Researcher: The target is a MarR family transcriptional regulator from Actinomycetes. Its site mixes charged side chains with exposed hydrophobic ones, so a binder has to cover greasy surface without leaving buried charges unpaired.

The target sequence is: MYMSDDNKPIGWWLKELDRLIEASLDSVLATEGLSRRQWQALNAASEEQPIAVALAPFLAGDPAELAAVTDPLAGRGWLDGEQLTPAGRAALDRLTERMTAQRRRLTAGIDATEYAMAVDVLRRMAVNARS

The starting 91-residue minibinder is: MSLEELFKIVEDYFEELLRKGKFTPKQKKFIELYEEAVKELVKLIEEEGVFSSDEQIFKLFMFFYKFAKKEGESDEEIVEAFKEIQKILSQ

Modeller: All structures and binding effects here come from computational prediction, not laboratory measurement. Each design modifies the incumbent, the best so far. Substitutions and "positions" always refer to the binder.

Researcher: Does combining F to R at position 51, E to T at 55, K to I at 66 and F to Y at 82 improve binding?

Modeller: No, predicted binding is far worse. In the incumbent, position 51 rests against target R103, and 55 hydrogen-bonds to target W39. Losing these may matter, but no reliable complex emerges to show it.

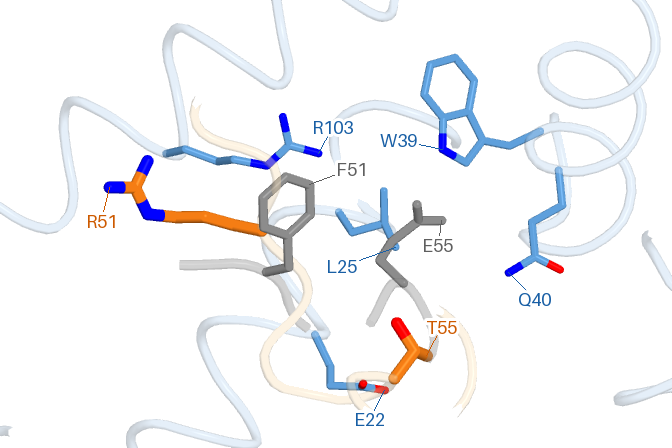
E to T at 55 and F to R at 51, overlaid on the earlier pose near target W39 and R103, with old side chains gray, new orange and target residues blue. Here and below, any dashes link polar atoms that lie close in one sampled model; a bond that most other predictions lack is treated as absent in the text.

Researcher: What follows from F to Y at position 51, E to T at 55, I to F at 57 and F to L at 58?

Modeller: Predicted binding becomes much weaker. Positions 57 and 58 originally meet target F58, and reshaping both may spoil that fit, though the new placement is uncertain.

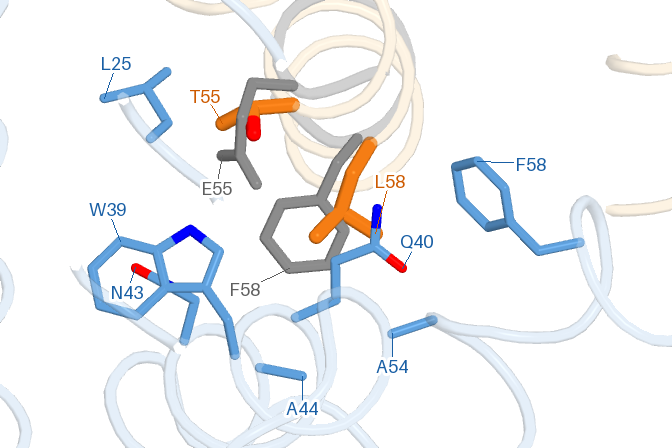
F to L at 58 and E to T at 55, near target W39, Q40 and F58.

Researcher: How do M to L at position 1 and I to Q at 9 affect the bound state?

Modeller: It is essentially unaltered in the prediction. Position 1 still only grazes the target, and binder Q9 gains a hydrogen bond to target R123 without evident benefit. The incumbent stays.

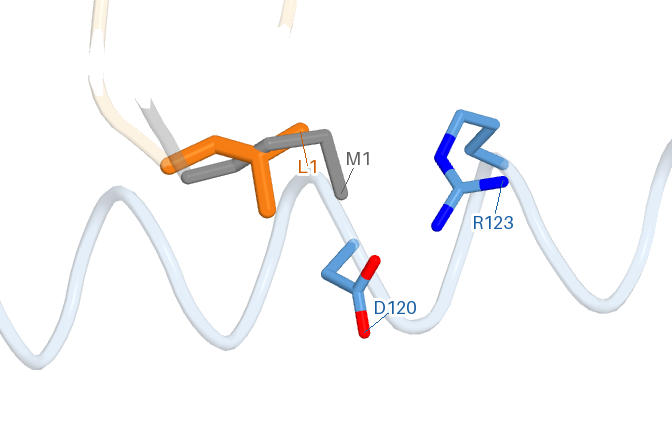
M to L at 1, near target D120 and R123.

Researcher: Are M to E at position 1, V to S at 50, S to I at 52 and E to Y at 55 expected to increase affinity?

Modeller: No, a large decrease is expected. Binder E1, I52 and Y55 find new contacts, but polar serine at 50 gives up target I21 and L106, and position 48 loses its salt bridge to target R103. The losses may outweigh the gains.

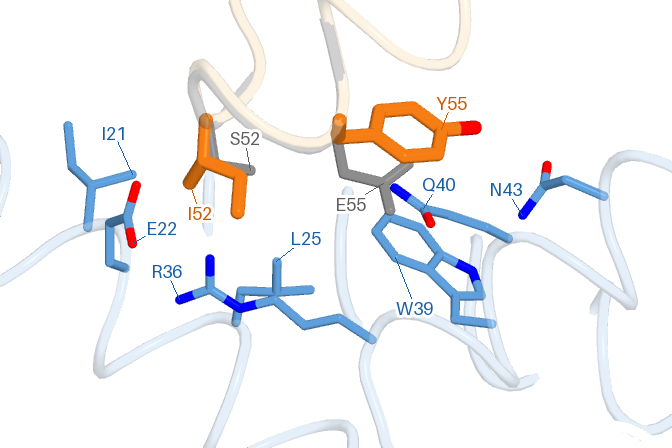
S to I at 52 and E to Y at 55, near target I21, L25 and W39.

Researcher: Do E to R at positions 48 and 55, Y to N at 65 and V to A at 79 improve binding?

Modeller: No, modelled binding is far worse, with no dependable pose. Arginine at 48 could repel target R103, while the smaller side chains could uncover target V53 and A56.

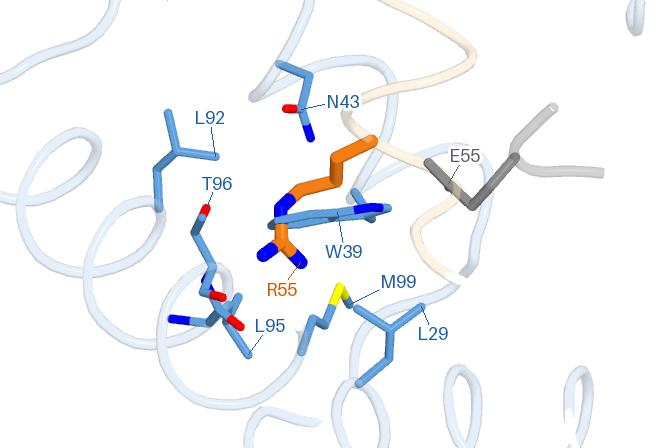
E to R at 55, overlaid on the earlier pose near target W39 and M99.

Researcher: What consequence do E to Q at position 48, V to I at 50, I to K at 57 and K to L at 83 have?

Modeller: Predicted binding becomes stronger, making this the incumbent. Binder I50 lies against target L106 and Y115, and binder L83 against target P57. Position 48 loses its salt bridge, while binder D54 gains one with target R36. Better hydrophobic coverage may help, but no substitution is isolated.

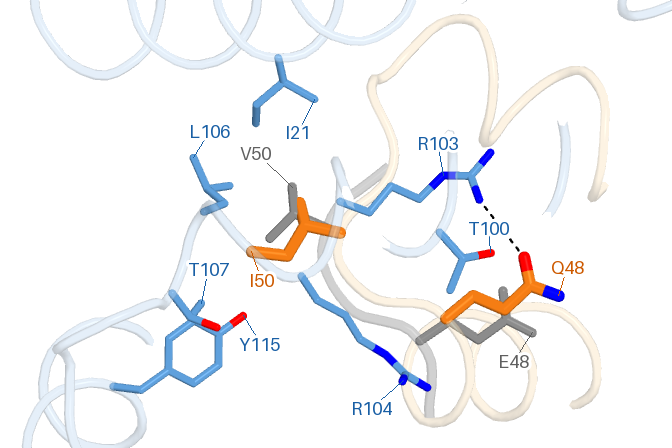
V to I at 50 and E to Q at 48, near target R103, L106 and Y115.

Researcher: How does the bound state respond to I to P at position 50, D to T at 54, E to S at 55 and F to Y at 82?

Modeller: It is predicted to be greatly destabilised. Neutral threonine at 54 loses the salt bridges to target R36 and R37, a plausible cost. Position 55 also loses target W39, and 50 loses target Y115.

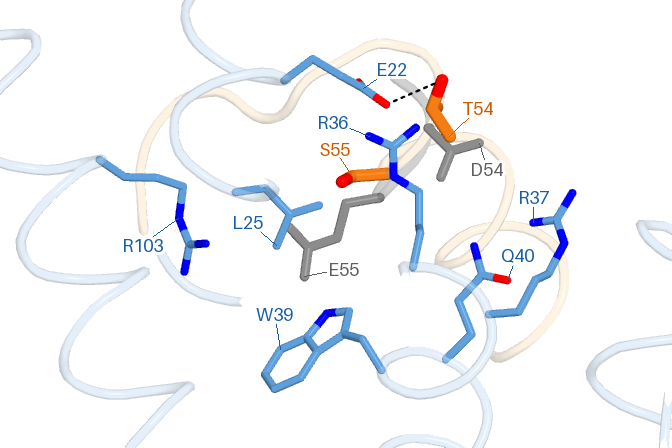
D to T at 54 and E to S at 55, near target R36, R37 and W39.

Researcher: Should affinity rise with I to L at position 50, S to Y at 52, K to L at 59 and M to L at 62?

Modeller: No, a steep fall is expected. Tyrosine may crowd target I21 and E22 where serine fits, but without a trustworthy pose that is conjecture.

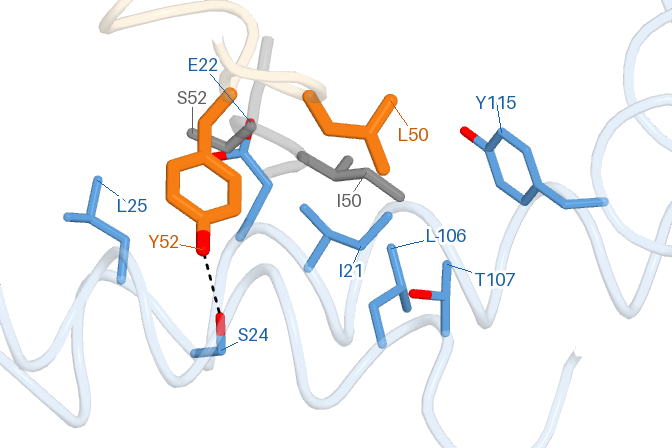
I to L at 50 and S to Y at 52, near target I21, E22 and L106.

Researcher: Do E to M at position 47, F to L at 51, S to G at 52 and E to I at 55 improve binding?

Modeller: No, predicted binding is much worse. Binder L51 still meets target R103, but isoleucine at 55 cannot keep the hydrogen bond to target W39, and binder D54 loses its own to target Q40. Glycine may also loosen the loop.

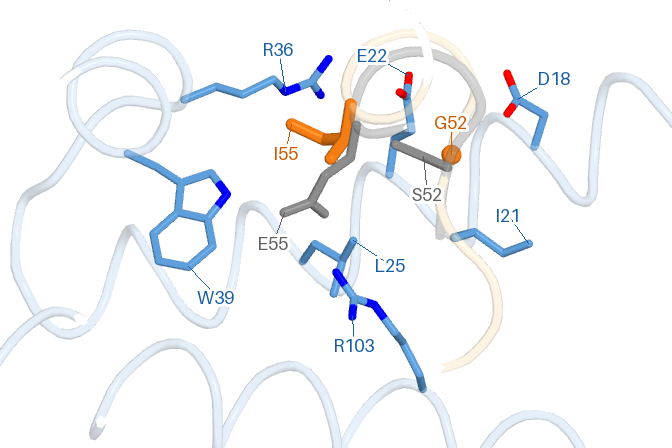
E to I at 55 and S to G at 52, near target E22, R36 and W39.

Researcher: What do F to L at position 58 and M to T at 62 do to binding?

Modeller: Computed binding becomes far weaker, with no convincing placement. The incumbent's ring lies against target Q40, N43 and F58, and its methionine reaches target E47. Smaller replacements probably underfill that space.

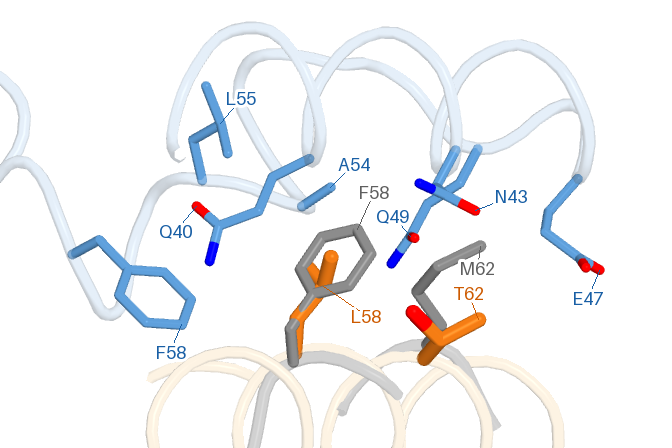
F to L at 58 and M to T at 62, near target Q40, E47 and F58.

Researcher: How would you characterise the impact of G to E at position 49 and F to H at 58?

Modeller: The modelled bound state is destabilised. Histidine keeps target Q40 and F58 but loses N43, and binder E55 loses its hydrogen bond to target W39. A smaller, polar ring may fit less well, though replacing the loop glycine could also contribute.

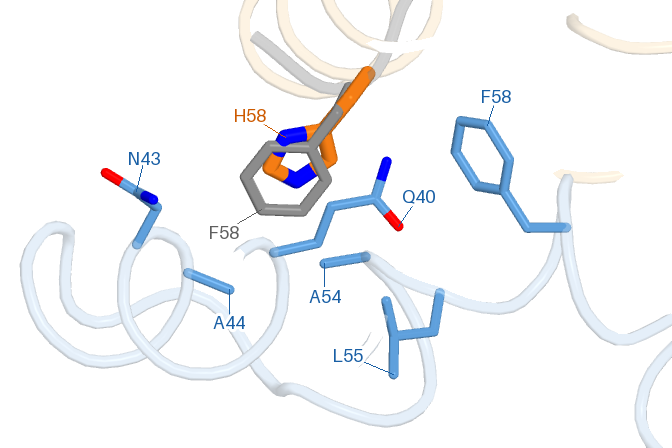
F to H at 58, near target Q40, N43 and F58.

Researcher: Are F to L at position 7 and F to M at 61 expected to increase affinity?

Modeller: Yes, an increase is expected, and both carry forward. Position 7 has no lasting target contact. Methionine retains target V53, A54 and P57, while binder F58 now reaches target L55. Perhaps the flexible chain lets that nearby ring settle.

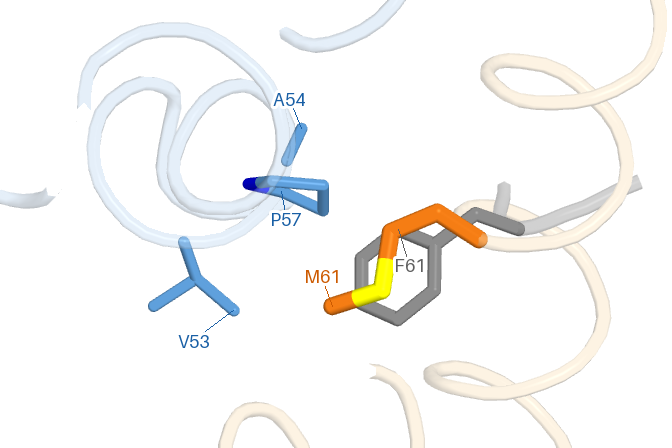
F to M at 61, near target V53, A54 and P57.

Researcher: Do K to A at position 20, E to K at 47, K to F at 59 and E to Y at 73 improve binding?

Modeller: Yes, predicted binding improves, giving a new incumbent. Binder F59 covers target N43, which lysine only brushed, and binder K47 makes a backbone hydrogen bond with target R104. Binder E55 also pairs with target R103. Positions 20 and 73 make no stable contact, but individual credit remains unresolved.

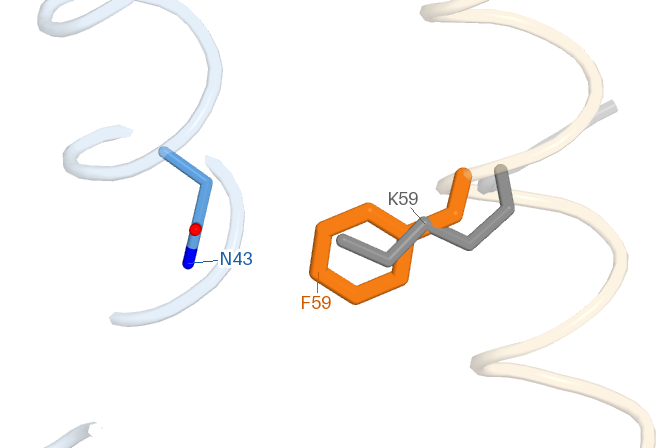
K to F at 59, near target N43.

Researcher: What results from F to E at position 51, K to F at 57, F to Q at 58 and M to S at 62?

Modeller: Predicted binding becomes much weaker. Binder E51 finds new partners, but position 58 keeps only target Q40, and 62 no longer covers target N43 and E47. Lost packing is the likely cost.

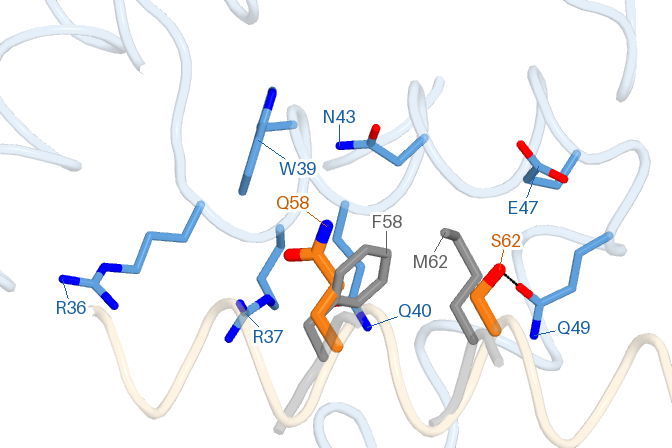
F to Q at 58 and M to S at 62, near target Q40, N43 and Q49.

Researcher: How does the bound state fare with E to A at position 46, Q to E at 48, D to N at 54 and F to R at 58?

Modeller: It is strongly destabilised in the prediction. Position 48 regains its salt bridge to target R103 as 55 loses its own. Neutral asparagine forfeits the bridges to target R36 and R37, and arginine at 58 loses target L55 and F58.

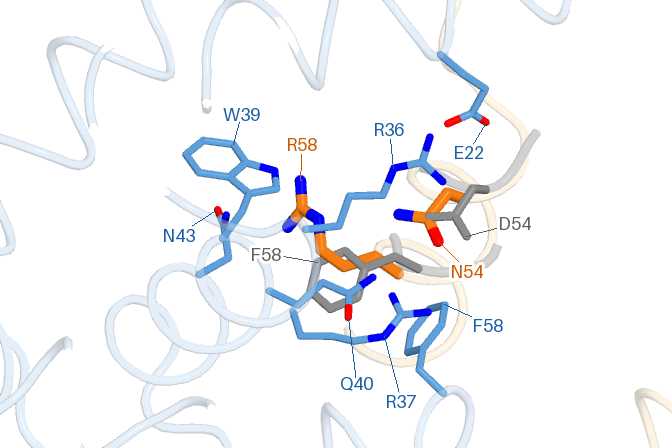
F to R at 58 and D to N at 54, near target R36, R37 and F58.

Researcher: Should Y to R at position 13, E to L at 46, E to Q at 55 and L to M at 83 increase affinity?

Modeller: No, little change is expected, so the incumbent stays. Binder Q55 loses the salt bridge and hydrogen bond but rests against target W39, and binder M83 keeps target P57. Binder R13 nears target R123 and R130 without a net penalty. Charge at 55 appears dispensable.

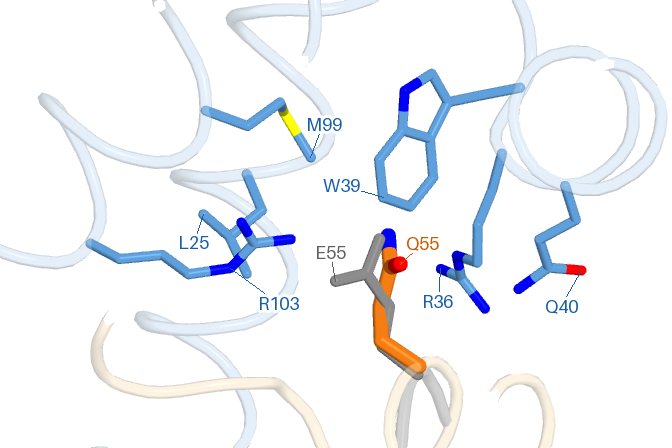
E to Q at 55, near target W39 and R103.

Researcher: Which design is best overall?

Modeller: The one introducing binder F59, which inherits the substitution sets containing I50 and M61. Its interface is confidently modelled, and its predicted binding far exceeds the start's.

Its sequence is: MSLEELLKIVEDYFEELLRAGKFTPKQKKFIELYEEAVKELVKLIEKQGIFSSDEQKFFLMMFFYKFAKKEGYSDEEIVEAFLEIQKILSQ

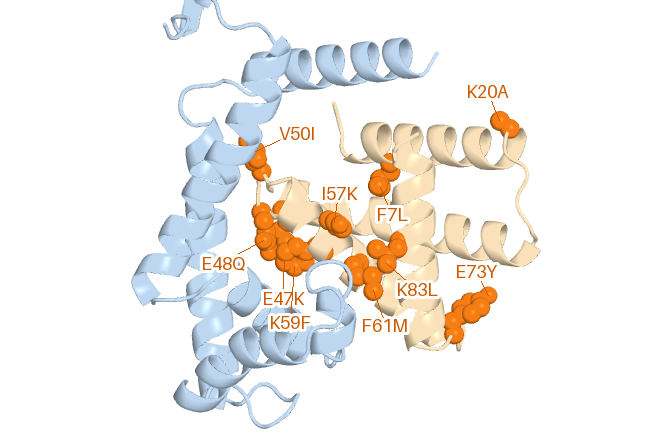
The final complex, with target pale blue, binder pale orange and side chains differing from the start as orange spheres.

Researcher: What does this target want from a binder?

Modeller: Substitutions come in groups, so each preference is an inference. The predictions favor phenylalanine at position 58, against target Q40, N43, L55 and F58, and aspartate at 54, facing target R36 and R37. Position 55 suits glutamate or glutamine beside target W39.

Around these, they favor hydrophobic packing: isoleucine at 50, phenylalanine at 51 and 59, methionine at 61 and 62, and leucine or methionine at 83. They disfavor smaller or polar replacements at 58, removing the charge at 54, and shortening 55 or 62.